# Substitutions in a minibinder against a Chitinophagaceae response regulatory domain

The starting design was a 93-residue minibinder directed at a response regulatory domain-containing protein from Chitinophagaceae. All structures and binding outcomes described here were computed, with no experimental measurement behind them.

Target sequence: MVTPDKIRKKILLAEDDPDDRGFFFQFLNNRADLVLLPPVENGEEVFEYLAKAHNGTFPDLIILDQNMPKCNGLQTLTILKNNIQYKKIPVFMYSTYTDDYLVKKSMQLGARSVLEKPFSPEGYHKMINEMLELI

Starting binder sequence: SAEKANKIIERNALQFLEMAEKALREVEEALKANPNSEELLRQALSLVENIIVTFEFLISAAEESGRKGDAEEYRKRKAEAEKTRAELERRLQ

Co-folded model of the target and the binder:
């Protein structure tokens, strides 16, 4: 199936680990259906990004790592979903250490889904495909 | 503060730009061996799109910090990337 070149989803990743930011880029930069926005390192930076974004740079979805310094994924999700300007942005949580509390709390707060952080290129593509089906 | 936010945005954008430009150079080298590879051309196009978006943040941060020389340099590089995008789009026709 031909991938649509003119319909690209803009993805903002919030991830404090430089290796994980690097893997995200390395495994997904070949996707013609995506625009990978410059990632941010914590929840405070998500809001600084959004305050300066415009139509060409506004994310179509946000991926939040739970384990970030300063403003973690759940804190960030809470603030996003309580803000009238941002609450409609689909937000996905991803984490290496997924447990029932994280899943339940994230879904209660309005996350679109909660996914395990992948370990392979194929896993990253599968994760992104699942996210794209839910937006 | 606005100055602190601009420094953070610029740092993130420069780190990302470095990765994206390195990846583009690698694809361009591969294209020398396979100039008509649709897959490589589409990968290059995706990387160029990412680079263009990244320059938009760099321009904004430089302008808000009063660094007009940096902003103009970023605009020139963004324009070069836009020309590359147009060429890649033509090659994919």
């Amino acid at each position: 199936m031909v991938t649509p070149d003119k319909i690209r989803k803009k993805i903002l990743l919030a991830e404090d680990d430089p290796d994980d930011r690097g893997f995200f880029f390395q495994f997904l930069n070949n996707r013609a259906d995506l625009v990978l926005l410059p990632p941010v390192e914590n929840g405070e930076e998500v809001f600084e990004y959004l305050a300066k974004a415009h139509n060409g740079t506004f994310p179509d979805l946000i991926i939040l790592d739970q384990n970030m310094p300063k403003c973690n994924g759940l804190q960030t999700l809470t603030i996003l979903k309580n803000n009238i300007q941002y609450k409609k942005i689909p937000v996905f949580m991803y984490s290496t250490y997924t447990d029932d509390y994280l899943v339940k709390k994230s879904m209660q707060l309005g996350a679109r889904s909660v996914l395990e952080k992948p370990f392979s290129p194929e896993g990253y593509h599968k994760m992104i495909n699942e996210m794209l089906e839910l937006i | 503060s606005a100055e602190k936010a601009n420094k953070i945005i610029e740092r993130n954008a420069l780190q990302f730009l470095e990765m994206a430009e390195k990846a583009l150079r690698e694809v361009e080298e591969a294209l020398k061996a396979n100039p008509n590879s649709e897959e490589l051309l589409r990968q290059a196009l995706s990387l160029v799109e990412n680079i263009i978006v990244t320059f938009e943040f760099l321009i904004s941060a430089a302008e808000e910090s009063g660094r007009k020389g940096d902003a103009e340099e970023y605009r020139k590089r963004k324009a070069e990337a836009e020309k590359t995008r147009a060429e890649l789009e033509r090659r994919l026709q």

The binder engaged the target through two helices. Helix 1 ran from the target's acidic Glu41, Glu45 and Glu48 to a hydrophobic patch, where binder Phe16 lay against target Phe25, Leu36, Pro38 and Pro39. On helix 2, binder Ser46 and Asn50 hydrogen-bonded to the target backbone, and binder Glu64 formed a salt bridge with target Lys52. Each design was compared with the baseline, meaning the best design up to that point. All substitutions were in the binder.

## The acidic surface and the flank of target Phe25

The p.Asn12Ser design was predicted to bind far more weakly than the starting design. On helix 1, Asn12 had hydrogen-bonded to target Glu45, whereas serine bonded to target Glu41. Binder Arg11 also lost its salt bridge to target Glu45, and binder Ile9 left target Lys52. The shorter side chain may have been unable to hold this stretch against the target helix.

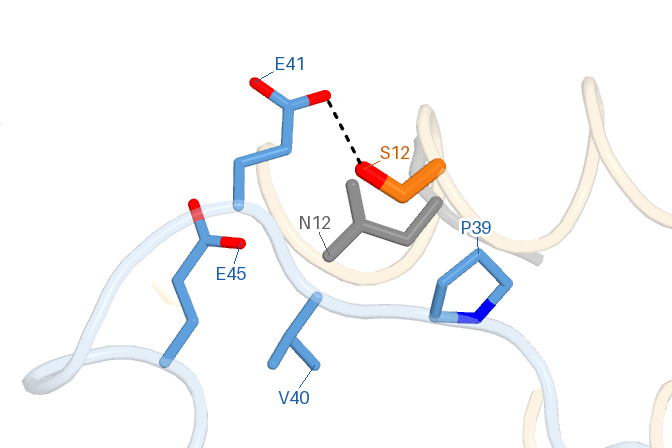
The p.Asn12Ser substitution beside target Pro39, Val40, Glu41 and Glu45, with the old side chain gray, the new one orange and target residues blue. Here and below, any dashes link polar atoms that lie close in one sampled model; only those that persist from model to model count as bonds in the text.

When p.Ile9Phe and p.Glu64Lys were introduced together, predicted binding was weakened. Binder Ile9 had rested on target Lys52, but the bulkier phenylalanine found no stable contact. On helix 2, Lys64 replaced the salt bridge to that same lysine with a nearby like charge. Either change could have contributed, and binder Ile8 and Arg11 also lost their contacts with target Glu45.

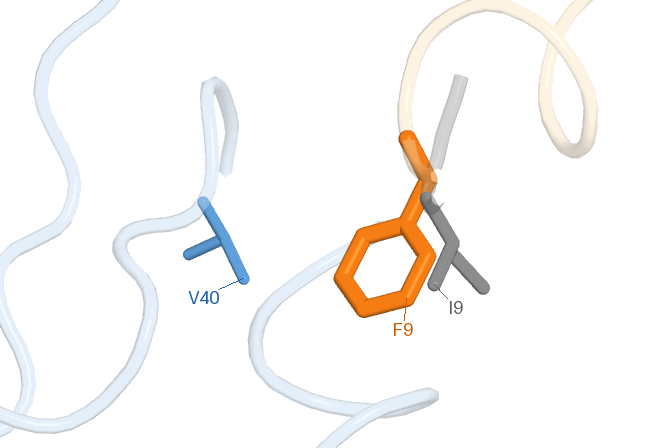
The p.Ile9Phe substitution near target Val40, with the old binder superimposed on the new pose.

In the computational screen, p.Ala20Arg with p.Arg42Val was predicted to weaken binding greatly. Arg20 kept the alanine's contact with target Phe25 and added a hydrogen bond to the backbone of target Leu36. Val42, on helix 2, only grazed target Ala32, where the arginine had had no stable partner. Binder Arg11 and Asn12 lost their polar contacts with target Glu45, suggesting that helix 1 had shifted, perhaps to accommodate the long arginine.

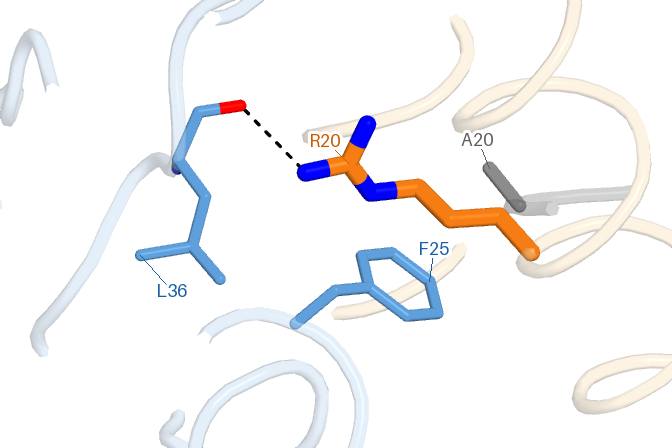
The p.Ala20Arg substitution with target Phe25 and Leu36.

For p.Ile9Val with p.Ser60Asn, the computed verdict was stronger binding. The smaller Val9 settled against target Glu48 and Tyr49 instead of Lys52. On helix 2, Ser60 had made no lasting contact, but Asn60 hydrogen-bonded to the backbone of target Lys52 and lay against target His54. Binder Phe57 also gained contact with target Lys52. The individual contributions were not separated, and both substitutions entered the baseline.

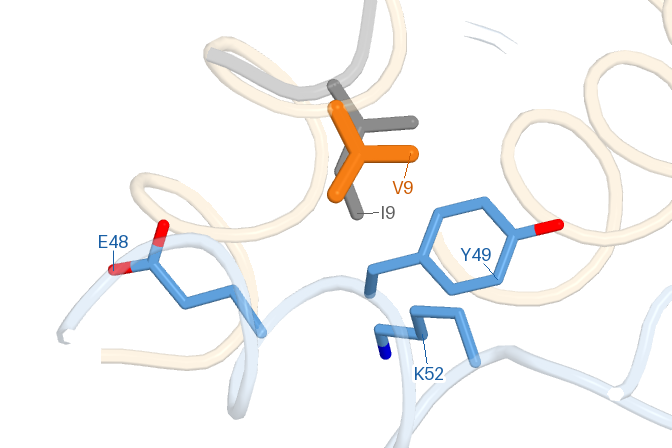
The p.Ile9Val substitution with target Glu48, Tyr49 and Lys52.

## The target's Asn29 loop and its surroundings

With p.Ser46Glu in place, the binder was expected to bind much less well. Ser46 had hydrogen-bonded to the backbone of target Asn29 and Arg31. Glutamate gave up those bonds, lying against target Asn30, Arg31 and Ala32 and forming a salt bridge with target Arg8. Binder Gln43 lost its bond to target Asn29, and binder Asn50 its packing on target Leu36. A small hydroxyl apparently suited this close approach better than a long carboxylate, which cannot donate a hydrogen bond to a backbone carbonyl.

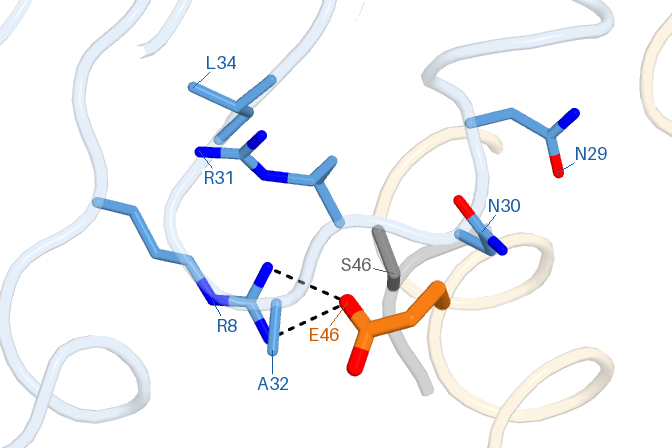
The p.Ser46Glu substitution with target Arg8, Asn29, Asn30, Arg31, Ala32 and Leu34.

As a result of p.Ala23Lys, the modelled interaction was reinforced. Both alanine and lysine packed against target Phe25 from helix 1, so the contacts alone did not explain the gain. Lysine's long aliphatic stem may have covered the ring more fully. The substitution was carried forward.

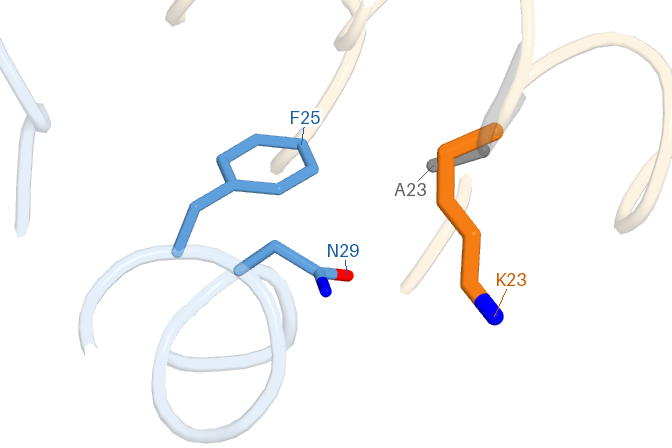
The p.Ala23Lys substitution with target Phe25 and Asn29.

## Along the two binder helices

The design combining p.Val9Ala and p.Glu49Gln was predicted to bind about as well as the baseline. Alanine reduced the valine's packing on target Glu48 and Tyr49 to a marginal contact with Glu48. On helix 2, Gln49 lay against target Arg8 as the glutamate had. Neither the bulk at position 9 nor the charge at position 49 appeared essential, and the baseline was kept.

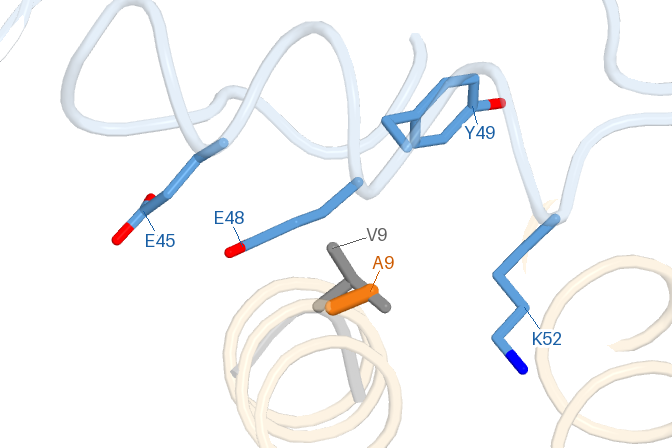
The p.Val9Ala substitution with target Glu45, Glu48, Tyr49 and Lys52.

When p.Lys4Ala, p.Phe16Gln, p.Lys23Gly and p.Asn60Ser were introduced, predicted binding fell sharply. Binder position 4, in a loop, had no stable contact before or after. Gln16 retained target Phe25 and bonded to the backbone of target Leu36, but lost the ring's packing on target Leu36 through Pro39. Gly23 left target Phe25, and Ser60 lost the bonds to target Lys52 and His54. With several sites eroded at once, the loss could not be assigned to one.

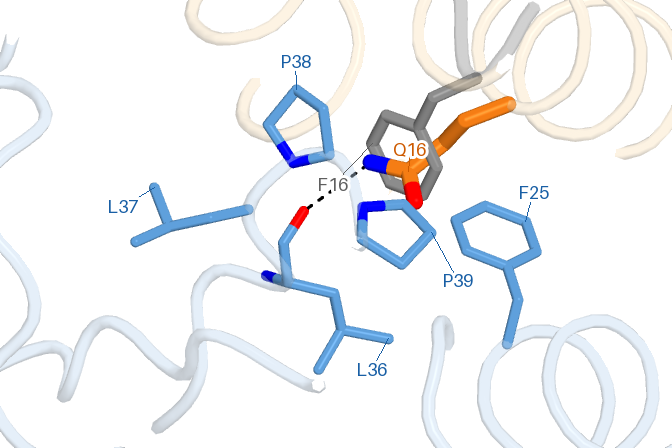
The p.Phe16Gln substitution with target Phe25, Leu36, Leu37, Pro38 and Pro39.

The screen predicted that p.Ala5Tyr, p.Asn12His, p.Lys23Gln and p.Asn60Gln would together weaken binding considerably. On helix 1, Tyr5 extended the alanine's contact with target Glu48 to Tyr49 and Lys52. His12, like serine earlier, bonded to target Glu41 instead of Glu45. Gln23 exchanged packing on target Phe25 for a hydrogen bond to target Asn29, and the longer Gln60 only brushed target Lys52 and His54. The new contacts evidently did not offset those surrendered.

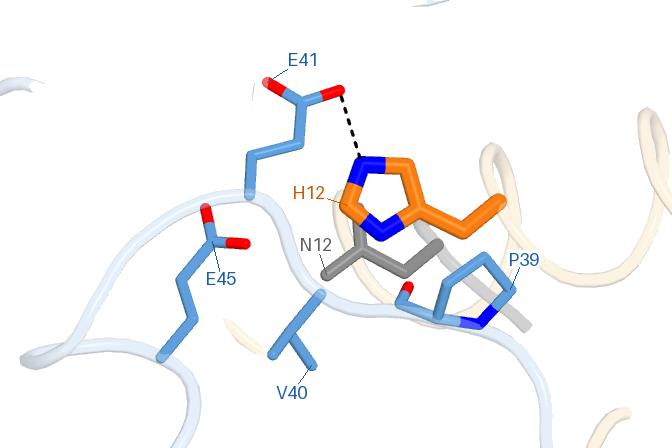
The p.Asn12His substitution with target Pro39, Val40, Glu41 and Glu45.

For p.Ala20Val with p.Glu49Gln, the computed effect on binding was essentially neutral. Val20 kept the contact with target Phe25, and Gln49 again kept that with target Arg8. Position 20 thus seemed to tolerate a modestly larger nonpolar side chain. Neither substitution was retained.

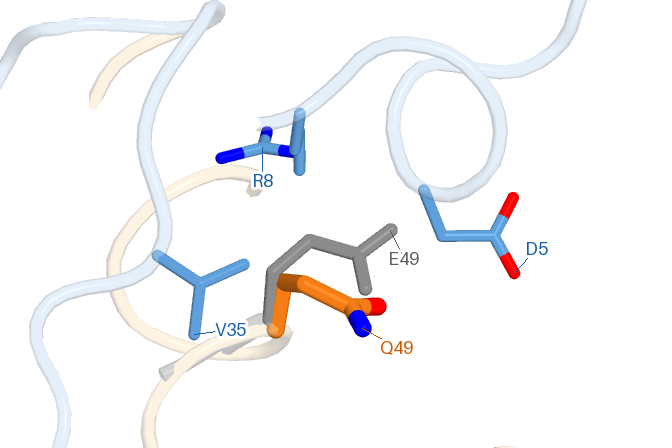
The p.Glu49Gln substitution with target Asp5, Arg8 and Val35.

## The target strand, proline loop and adjoining glutamates

With p.Ala13Thr and p.Asn50Phe in place, the binder was expected to bind far worse. No reliable pose emerged, so the new contacts could not be described. In the baseline, binder Ala13 had rested on target Pro38, while binder Asn50 packed on target Leu36 and bonded to its backbone. Phenylalanine's side chain cannot make that bond, and either larger residue might have crowded the interface.

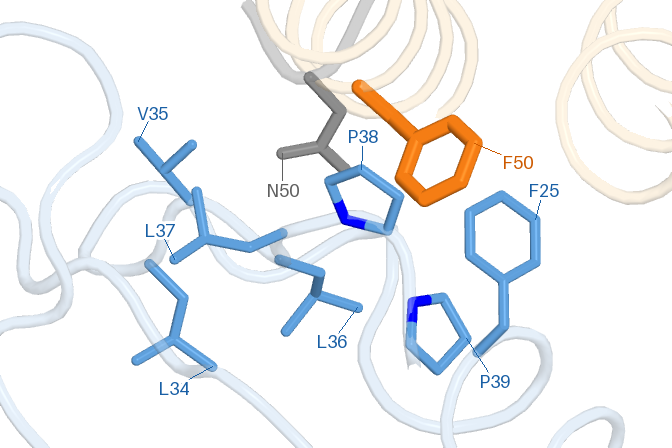
The p.Asn50Phe substitution with target Phe25 and the segment from Leu34 to Pro39.

Owing to the combination of p.Ala5Leu, p.Asn6Ser, p.Asn12Arg and p.Gln43His, the modelled interaction was strengthened. Leu5 spanned target Glu44, Glu45 and Glu48, where alanine had reached only Glu48. Arg12 replaced the hydrogen bond to target Glu45 with salt bridges to both Glu41 and Glu45, a plausible match for this acidic surface. Ser6 gave up the bond to target Lys52, and His43 preserved the glutamine's contacts with target Asn29 and Asn30.

Elsewhere, binder Arg42 gained a salt bridge to target Asp5, and binder Ser46 traded its bond to the backbone of target Asn29 for one to target Arg8. No single substitution could be credited, and all four entered the baseline.

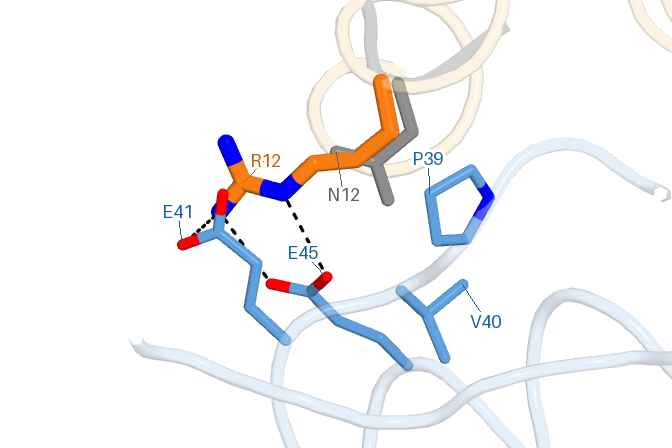
The p.Asn12Arg substitution with target Pro39, Val40, Glu41 and Glu45.

The design carrying p.Leu5His and p.Phe16Ile was predicted to bind much more weakly. His5 hydrogen-bonded to target Glu45 and Glu48 but covered less than leucine had. Ile16 retained only target Pro39 from the phenylalanine's broad footprint. Binder Ala13 lost target Pro38, and binder Arg12 came close to the like-charged target Arg21, consistent with a displaced helix 1.

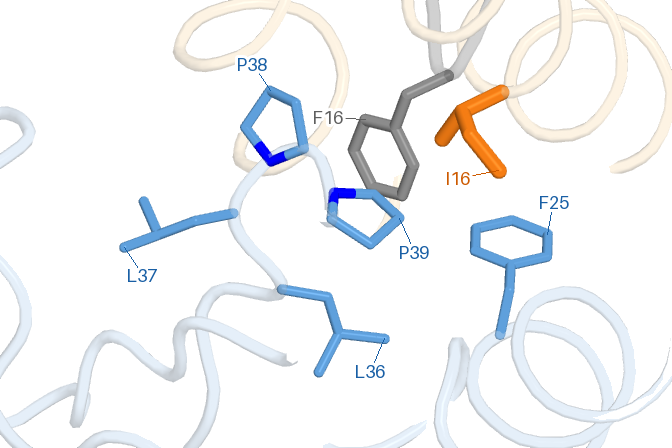
The p.Phe16Ile substitution with target Phe25, Leu36, Leu37, Pro38 and Pro39.

When p.Leu5Ile, p.Phe16Met, p.Glu49Tyr and p.Asn50His were introduced, predicted binding was severely weakened. Ile5 kept the leucine's partners, and binder Tyr49 added a bond to target Asp5 while staying on target Arg8. Met16, however, lost target Leu37 and Pro39, and His50 packed on target Val35 and Leu36 without the backbone bond. Binder Lys23 and Leu47 left target Phe25, and binder Arg42 lost its salt bridge. A looser hold on the central patch was a likely, though unisolated, cause.

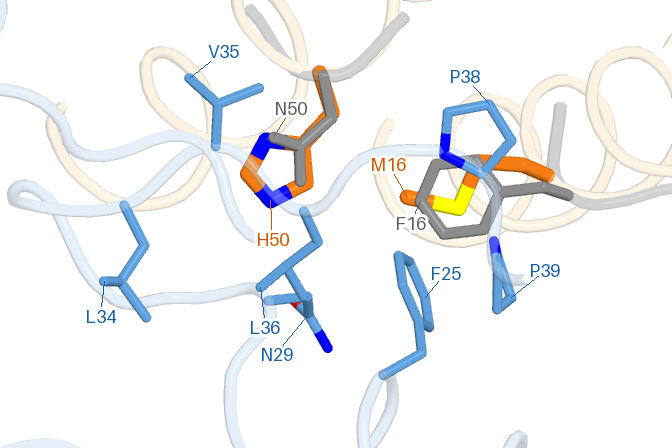
The p.Phe16Met and p.Asn50His substitutions with target Phe25, Asn29, Leu34, Val35, Leu36, Pro38 and Pro39.

## The hydrophobic patch and its periphery

In the screen, p.Phe16Tyr with p.Lys23Asp was predicted to weaken binding. Tyr16 preserved most of the ring's contacts but replaced packing on target Leu36 with a bond to its backbone. Asp23 left target Phe25 and bonded to target Asn29, as glutamine had. The cost could have come from placing a hydroxyl in a nonpolar site, from uncovering target Phe25, or from both.

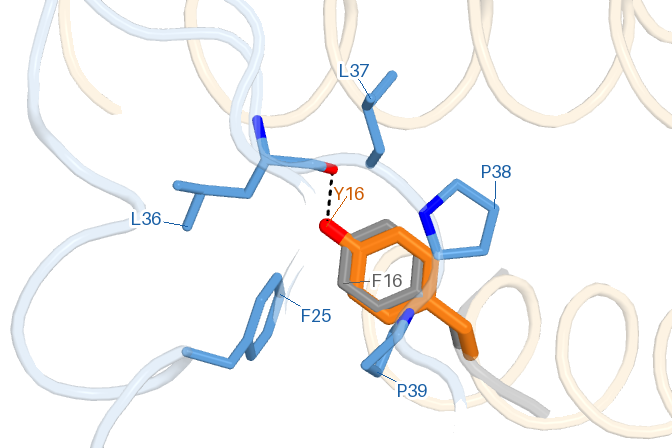
The p.Phe16Tyr substitution with target Phe25, Leu36, Leu37, Pro38 and Pro39.

For p.Ala13Glu, p.Lys23Arg, p.Glu49Leu and p.Glu56Leu together, the computed verdict was much weaker binding. The design had no dependable pose from which to read contacts. Previously, binder Ala13, Lys23 and Glu49 had rested on target Pro38, Phe25 and Arg8, respectively, while binder Glu56 skimmed target His54, Gly56 and Thr57. Both designs without a reliable pose had enlarged Ala13, which suggested, without proving, that space there was limited.

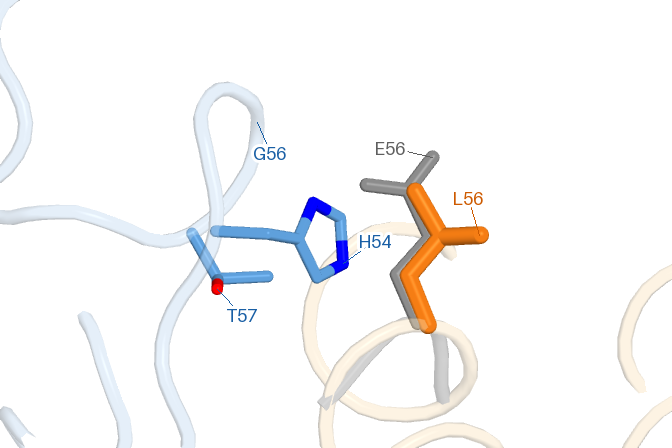
The p.Glu56Leu substitution near target His54, Gly56 and Thr57, with the variant superimposed on the earlier design's pose.

## The resulting interface

The best design carried p.Ala5Leu, p.Asn6Ser, p.Ile9Val, p.Asn12Arg, p.Ala23Lys, p.Gln43His and p.Ser60Asn. It was predicted to bind far better than the starting design, and its interface was modelled with confidence.

Best binder sequence: SAEKLSKIVERRALQFLEMAEKKLREVEEALKANPNSEELLRHALSLVENIIVTFEFLINAAEESGRKGDAEEYRKRKAEAEKTRAELERRLQ

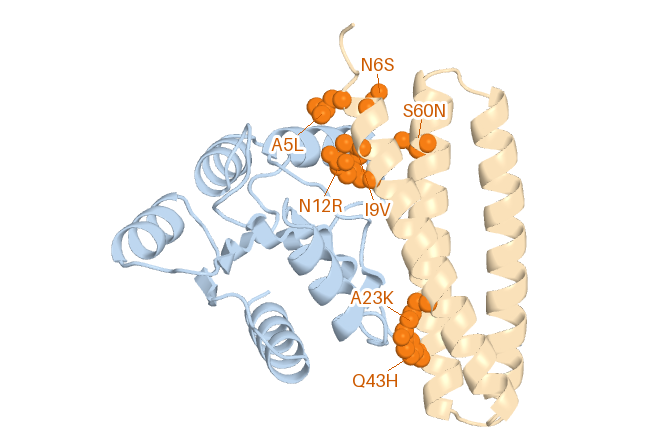
The whole complex, with the target pale blue, the binder pale orange and side chains that differ from the start as orange spheres.

At the target's hydrophobic patch, the predictions favored phenylalanine at binder position 16, alanine at 13, alanine or valine at 20, and lysine at 23 against target Phe25. Every design replacing Phe16 fared worse, although each also carried other substitutions. On the acidic surface, they favored a set comprising leucine at binder position 5, a small nonpolar residue at 9, and arginine at 12 bridging target Glu41 and Glu45.

On helix 2, the predictions favored compact polar residues that bonded to the target backbone: Ser46 at target Arg31, Asn50 at target Leu36 and Asn60 at target Lys52. Binder Glu64 complemented that lysine's charge, while binder position 49 accepted glutamate or glutamine. They disfavored serine at position 12 and glutamate at 46 and, less certainly, added bulk at 13 or 50, arginine at 20, and a positive charge facing target Lys52. New polar contacts were generally not predicted to repay lost backbone bonds or lost nonpolar packing.